# Shaping a nanobody against a WGR domain-containing protein

Target sequence: MTNSLKYKAKYSSALPVIQSHLWKRYYFESKDRYYIVILQQDLFHEWSIIKCYGGKDNKLGNLIIQSCDSYDEAINEIEEIKKTRKAHKYVLKYRK

Starting nanobody sequence: QVQLQESGGGLVQAGGSLRLSCAASGSTSNLGAMGWYRQAPGKEREFVATISRGGTTNYADSVKGRFTISRDNAKNTVYLQMNSLKPEDTAVYYCAVKVLYSPGSSLYDTYWGQGTQVTVSS

The predicted pose of the binder on its target:
Amino acid sequence: MTNSLKYKAKYSSALPVIQSHLWKRYYFESKDRYYIVILQQDLFHEWSIIKCYGGKDNKLGNLIIQSCDSYDEAINEIEEIKKTRKAHKYVLKYRK
Amino acid sequence: QVQLQESGGGLVQAGGSLRLSCAASGSTSNLGAMGWYRQAPGKEREFVATISRGGTTNYADSVKGRFTISRDNAKNTVYLQMNSLKPEDTAVYYCAVKVLYSPGSSLYDTYWGQGTQVTVSS
């Protein structure tokens, strides 16, 4: 368990350098699996991609938090994730 | 794997100054961004300031112009210089440090200190 899992409540506060209009959430799924991708700034206001994925019937999923050097780098990574999920037969079901 | 030790808190009159320190020890070869948060009684923990590995800083509006964050990478230590303190700055101050899994890794964990009390009397 990582300390990063303890901060979801803190992301609700208005921070002065947070650009929340650029935050994104993507929900991909296949028949038996899900893959959630969240683009947001972390506690240090740096761009992060949070990946949460696993089997729909399995409460044990995977969580990966990836730091990015810039917004542009994060967007490029999101586009690569979209390509990979489509190649692995996931369908984007939801985007915010 | 990383231990954080805050120091420098205490009691000070309004208008005074304090300097907080947070030293990281243990597996410190891959420290990333560092920062300070604070929590007053009955309130949620709130952002104060952050500093990137490269020295880029960010501040909460409530502390801009009064607080300065800095870091010494050779000592793996982050500092918060707090000037013109107000009673509303009274809180437990926590340092936080991003620790990368390896050199060049984008994967990381966040570590927190145990906190240091700052009390500003009127």

The target is a WGR domain-containing protein from Candidatus Bandiella numerosa, and its sequence may cover just one domain. Residues are numbered sequentially along each chain, without an antibody numbering scheme. All structures are computed, and every verdict on binding comes from rating a modelled interface, with nothing measured.

The site includes the target's loop residues L43 and F44, flanked by D42, H45 and E46, and a strand running through I65, Q66 and S67. In the starting model, binder A33, T50, A96, K98 and T110 surround target F44, while binder Y37 and W112 rest against target L43. Each mutant is compared with the reference, meaning the best design so far.

## S52D, Y59F and S106L

Q: What do S52D and Y59F in CDR2 do together with S106L in CDR3?

A: Predicted affinity is lower, and the mutant has no reliable pose. In the reference, binder S52 and Y59 only graze target E46 and P16, while S106 makes a backbone hydrogen bond with target S67. An aspartate near target E46 could be repelled, but the three effects cannot be separated. The starting design remains the reference.

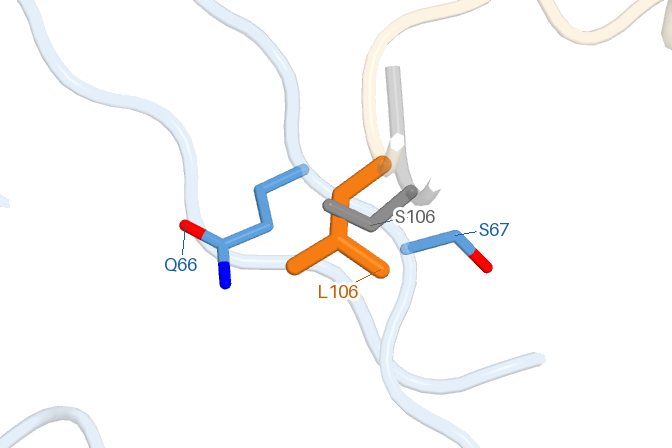
S106L near target Q66 and S67, with the old side chain gray, the new one orange and target residues blue. Each close-up shows one of several predicted models, with close polar atoms joined by dashes; the discussion ignores those that don't recur across predictions.

## Y108V

Q: How does Y108V in CDR3 fare?

A: It gives higher predicted affinity and becomes the reference. The tyrosine's hydrogen bonds to target D42 and S48 go, but valine still packs on target I65 and S67 and adds a backbone hydrogen bond with I65. The pose shifts, bringing binder K98 against target S67 and letting binder S106 hydrogen-bond to target Q66. A compact, β-branched residue probably helps CDR3 pair with the target strand.

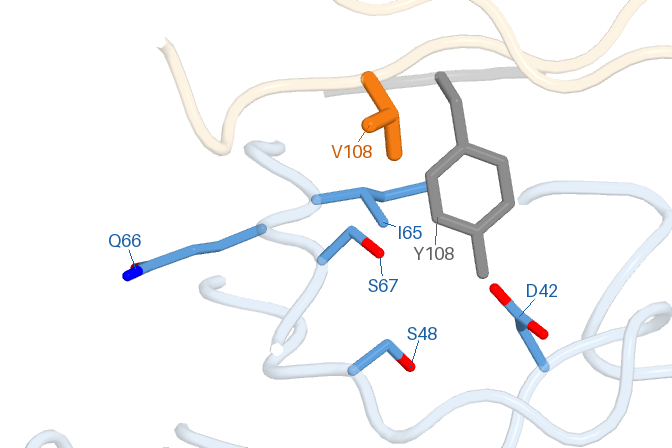
Y108V with target D42, S48, I65, Q66 and S67.

## N58W, V97L and V108Y

Q: What follows from N58W in CDR2 with V97L and V108Y in CDR3?

A: Predicted affinity is far lower, with no trustworthy pose, so the reference stands. Binder N58 and V97 lie at the fringes of target H45 and F44, and both grow here. Restoring tyrosine at 108 reverses the previous gain, which may explain part of the drop.

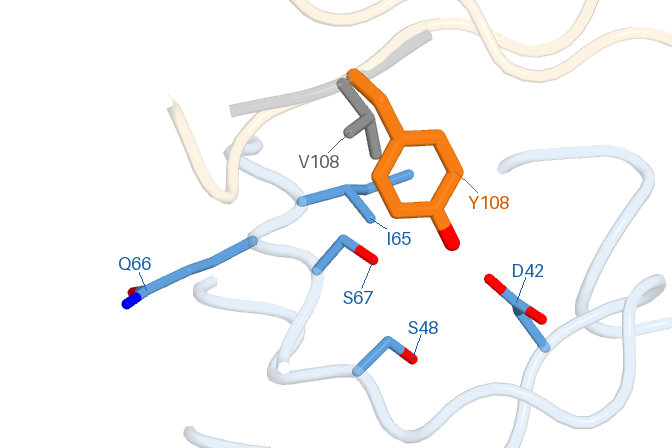
V108Y with target D42, S48, I65, Q66 and S67.

## S52N, K98N and S106D

Q: What happens with S52N in CDR2 plus K98N and S106D in CDR3?

A: The mutant is set aside with much lower predicted affinity and an uncertain pose. Binder K98 forms salt bridges with target D42 and E46, which a short, neutral asparagine cannot do. S106D also trades the serine bonded to target Q66 for a negative charge beside an acidic surface. Either could matter, and S52N, near target E46, is not excluded.

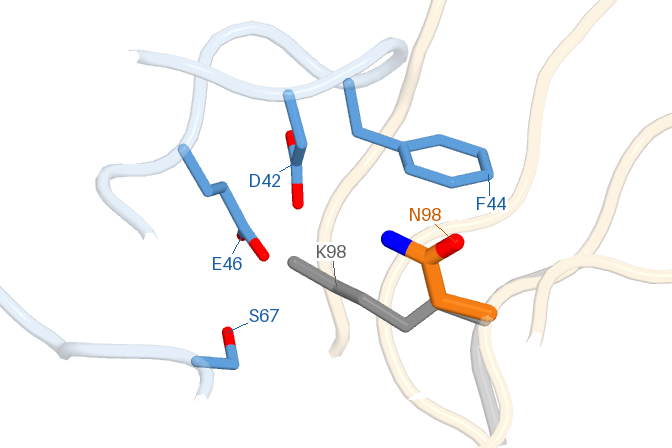
K98N with target D42, F44, E46 and S67.

## N58D, S106K and L107V

Q: How does N58D in CDR2 work alongside S106K and L107V in CDR3?

A: Predicted affinity is higher, and all three are carried forward. Binder D58 hydrogen-bonds to target H45, which asparagine only brushed, and packs on target V17. Binder K106 gives up the contacts with target Q66, keeps the backbone bond to S67 and reaches E73 for a salt bridge. Binder V107 retains target I64 but loses Q66. The new polar pairings plausibly help, though their shares are unknown.

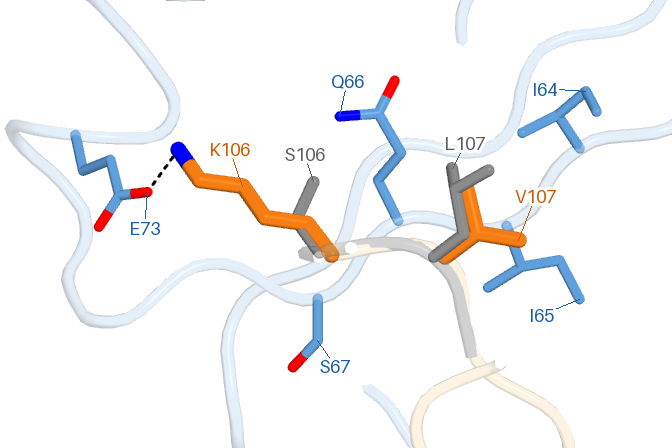
S106K and L107V with target I64, I65, Q66, S67 and E73.

## V97T

Q: What does V97T in CDR3 do alone?

A: Predicted affinity is essentially unchanged, and the reference keeps valine. Threonine has nearly the same shape, and both residues make only glancing contact with target F44, so the added hydroxyl seems to matter little.

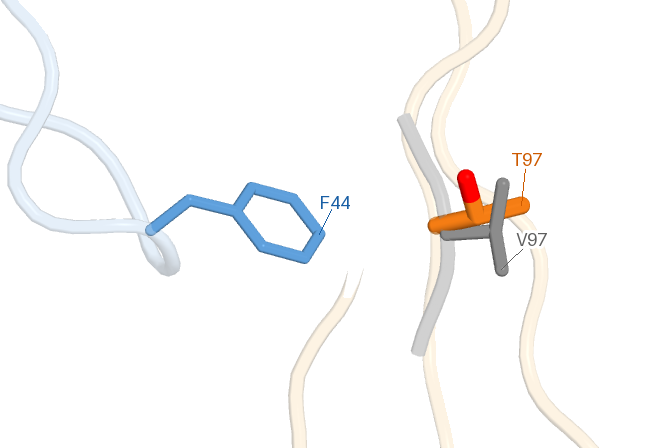
V97T near target F44.

## T50S

Q: What is the effect of T50S in CDR2?

A: It leaves predicted affinity about level and is not adopted. Serine still packs on target F44 and adds a hydrogen bond to its backbone. That bond may simply offset the lost methyl group.

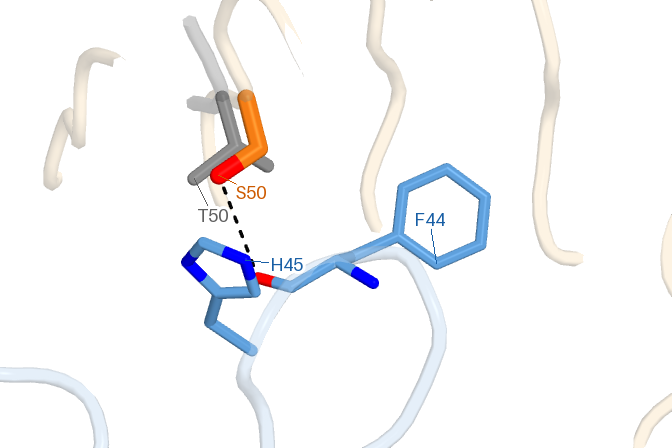
T50S with target F44 and H45.

## A33G, M34S and K98R

Q: What comes of A33G and M34S in CDR1 with K98R in CDR3?

A: Far lower predicted affinity rules this mutant out, and no dependable pose emerges. Glycine removes the methyl that binder A33 lays against target F44. M34 has little target contact, but usually supports a nanobody's core. Arginine keeps the charge of K98, yet its broader tip may fit poorly by target D42 and E46.

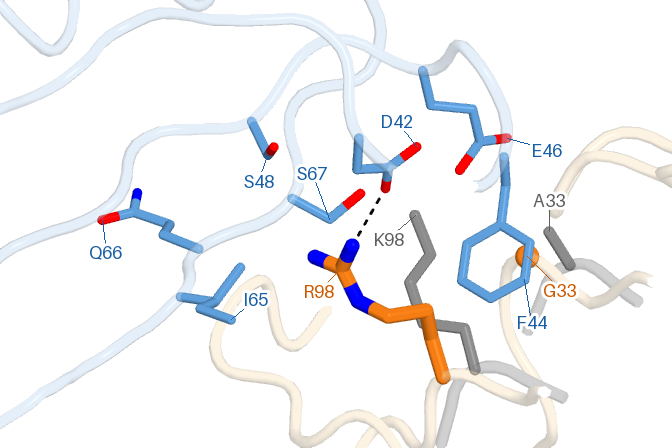
K98R and A33G with target D42, F44, E46 and S67.

## A33I, K98R and T110N

Q: How does A33I in CDR1 combine with K98R and T110N in CDR3?

A: Predicted affinity is much lower, the pose is unresolved, and the reference holds. All three original binder residues pack on target F44. Added bulk at 33 and 98 and a more polar side chain at 110 could each disturb the fit around that ring.

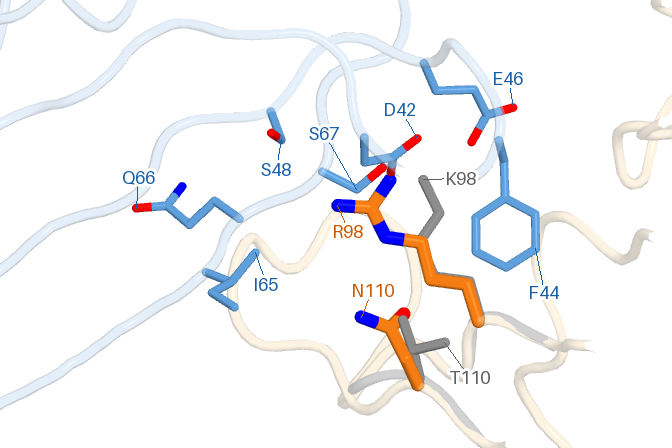
K98R and T110N with target D42, F44, E46 and S67.

## G35R

Q: What does G35R in CDR1 do?

A: On its own it makes predicted affinity far lower, and it is dropped. Binder G35 lies just within reach of target F44. The mutant cannot be placed with confidence, but a long, charged side chain may well intrude on the space that ring needs.

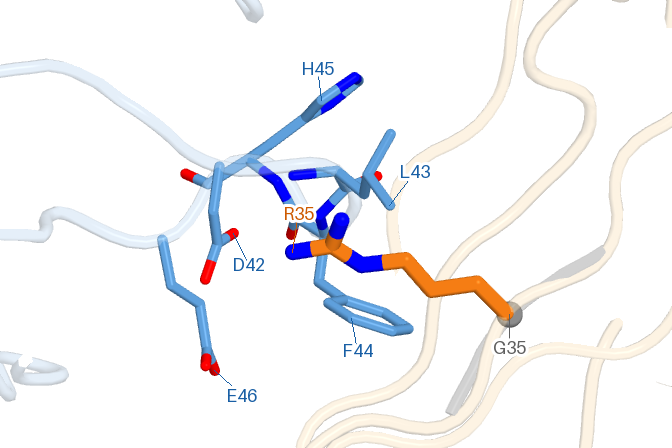
G35R with target D42, L43, F44, H45 and E46.

## G35L

Q: And G35L at the same position?

A: Again predicted affinity is far lower, with no credible pose, so glycine stays. Leucine would ordinarily suit hydrophobic neighbours such as target L43 and F44. Its result suggests that the limit here is room.

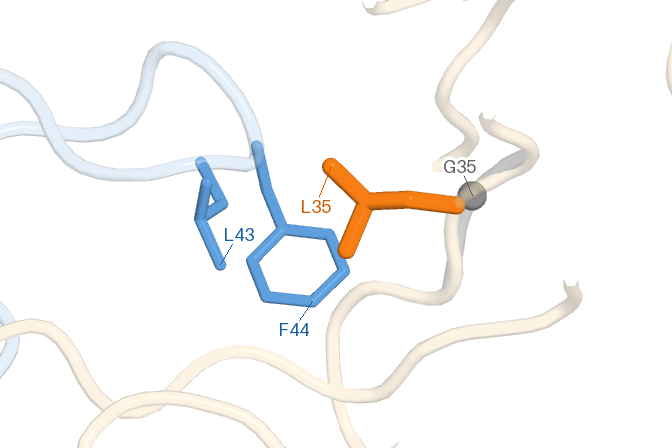
G35L with target L43 and F44.

## G35L, T50D and K106L

Q: What happens when G35L joins T50D in CDR2 and K106L in CDR3?

A: This mutant has much lower predicted affinity, lacks a firm pose and is discarded. G35L alone already causes a large loss, so little can be learned about its partners. T50D would put a charge against target F44, and K106L removes the lysine paired with target E73.

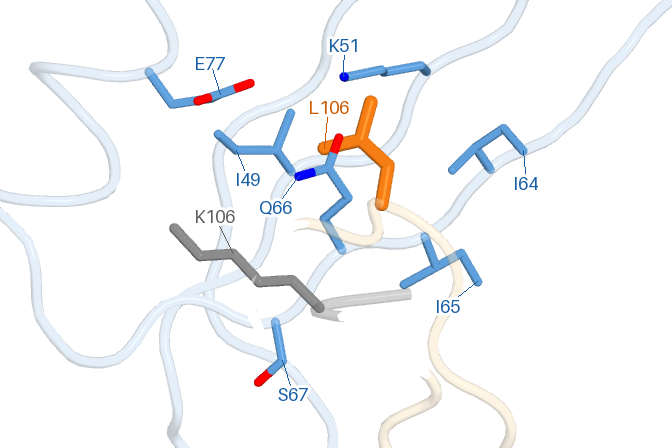
K106L with target I64, I65, Q66, S67 and E77.

## A33Y, V107Y and V108Y

Q: How do A33Y in CDR1 and V107Y and V108Y in CDR3 fare?

A: Predicted affinity ends up far lower, with the pose in doubt, and none is kept. The small binder residues they replace pack on target F44, on I64, and on I65 and S67, respectively. Rings may crowd these spots, though only position 108 has separate evidence favoring valine over tyrosine.

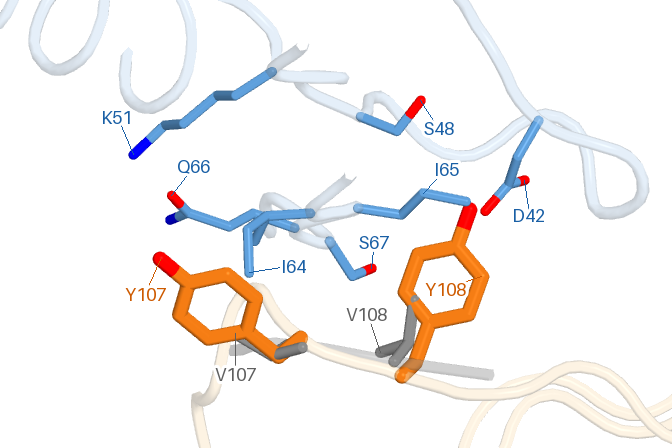
V108Y and V107Y with target D42, I64, I65, Q66 and S67.

## G35E

Q: What about G35E in CDR1?

A: Glutamate also yields far lower predicted affinity and no convincing pose, leaving the reference intact. Positive, hydrophobic and negative replacements now share one outcome. The simplest inference is that glycine leaves necessary space beside target F44.

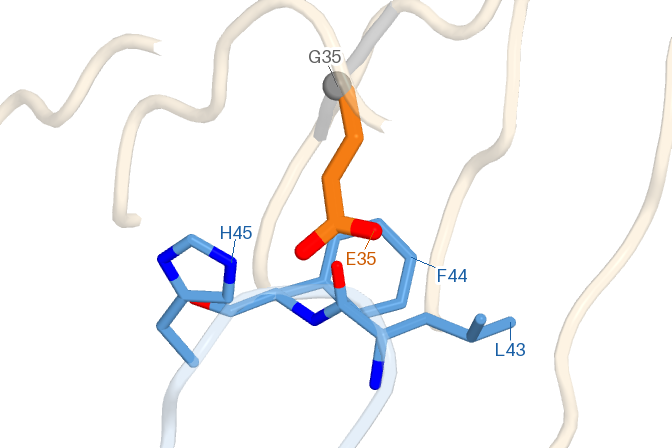
G35E with target L43, F44 and H45.

## A33F, T50Q and V107F

Q: What results from A33F in CDR1, T50Q in CDR2 and V107F in CDR3?

A: Predicted affinity is much lower and the pose unsettled, so the mutant is not retained. Binder A33 and T50 both touch target F44, and V107 touches target I64. Each replacement is larger, making crowding a plausible cause, though no single one can be blamed.

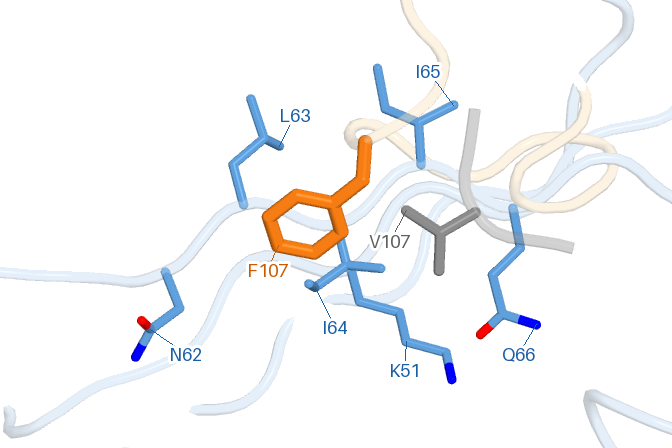
V107F with target N62, L63, I64, I65 and Q66.

## V97T, L100P and V107L

Q: What do V97T, L100P and V107L do together in CDR3?

A: Predicted affinity comes out higher, making this the new reference. Binder L107 packs on target Q66, where valine touched I64. Binder K106 gains a salt bridge with target D69, while K98 stops packing on target S67 but keeps its hydrogen bond there. T97 still only skims target F44, and neither residue at 100 holds a lasting target contact. Proline may stiffen the loop, but the contacts do not settle which replacement helps.

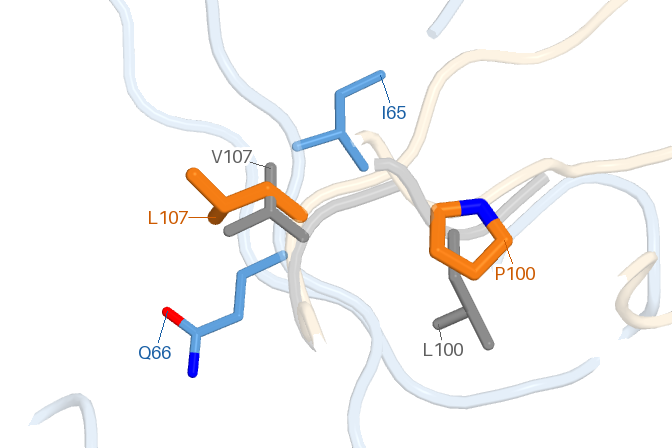
V107L and L100P with target I65 and Q66.

## D58Y, T97N and K98R

Q: How does D58Y in CDR2 behave with T97N and K98R in CDR3?

A: The result is far lower predicted affinity in a different pose, and the reference stays. Binder Y58 lies on target L15 and P16, losing the aspartate's contacts with V17 and H45. Binder R98 packs on target I65 and lacks the lysine's salt bridges to D42 and E46. N97 remains marginal to target F44. The lost polar pairings probably contribute, although K98R is never tested alone.

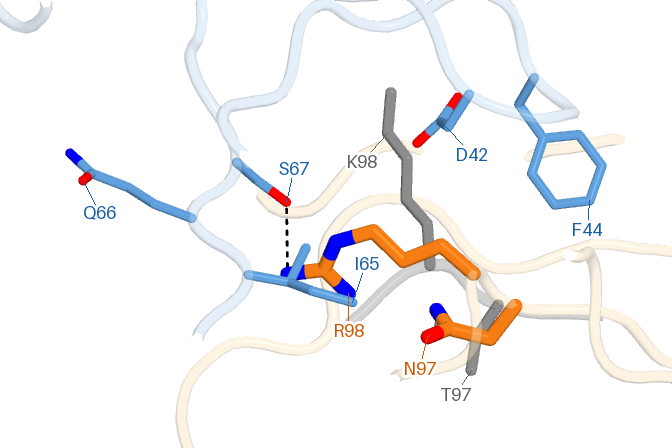
K98R and T97N with target D42, F44, I65, Q66 and S67.

## K106S

Q: What does K106S in CDR3 change?

A: Predicted affinity is lower, so lysine is kept. Serine preserves the backbone hydrogen bond with target S67 but loses the salt bridge to target D69. This single replacement suggests that the long, positive side chain adds something beyond the backbone pairing.

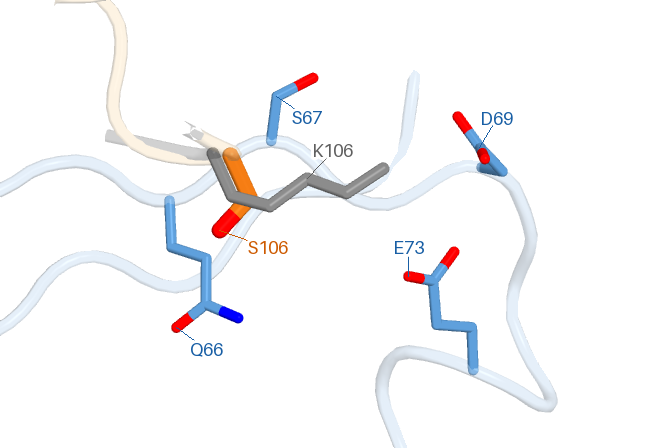
K106S with target Q66, S67, D69 and E73.

## The resulting design

The best design overall is the reference produced by V97T, L100P and V107L. It differs from the start by N58D, V97T, L100P, S106K and Y108V, with position 107 back at leucine. Its predicted affinity is far higher than the starting design's, and its modelled interface is moderately confident.

Final sequence: QVQLQESGGGLVQAGGSLRLSCAASGSTSNLGAMGWYRQAPGKEREFVATISRGGTTDYADSVKGRFTISRDNAKNTVYLQMNSLKPEDTAVYYCATKVPYSPGSKLVDTYWGQGTQVTVSS

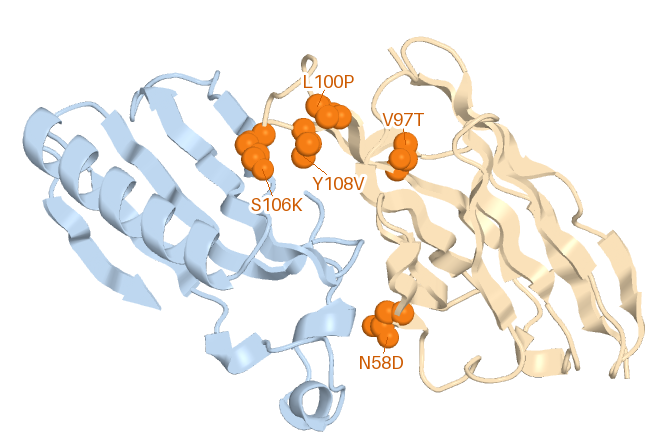
The whole final complex, with the target pale blue, the binder pale orange and side chains that differ from the start as orange spheres.

## What this target wants

The predictions favor a close fit around target L43 and F44. Binder Y37 and W112 cover L43, while the modest side chains of A33, T50, A96 and T110 line F44. Serine also serves at 50, and glycine is favored at 35.

Along the target strand, they favor CDR3 backbone bonds to I65 and S67, with compact valine at binder 108 and leucine at 107 against target Q66. The preferred designs place binder K98 by target D42 and E46, binder K106 by target D69 or E73, and binder D58 by target H45.

The clearest things to avoid are bulk at binder 35, tyrosine at 108 and a return to serine at 106. Replacing K98 or enlarging A33 also accompanies large predicted losses, though that evidence comes only from combined replacements.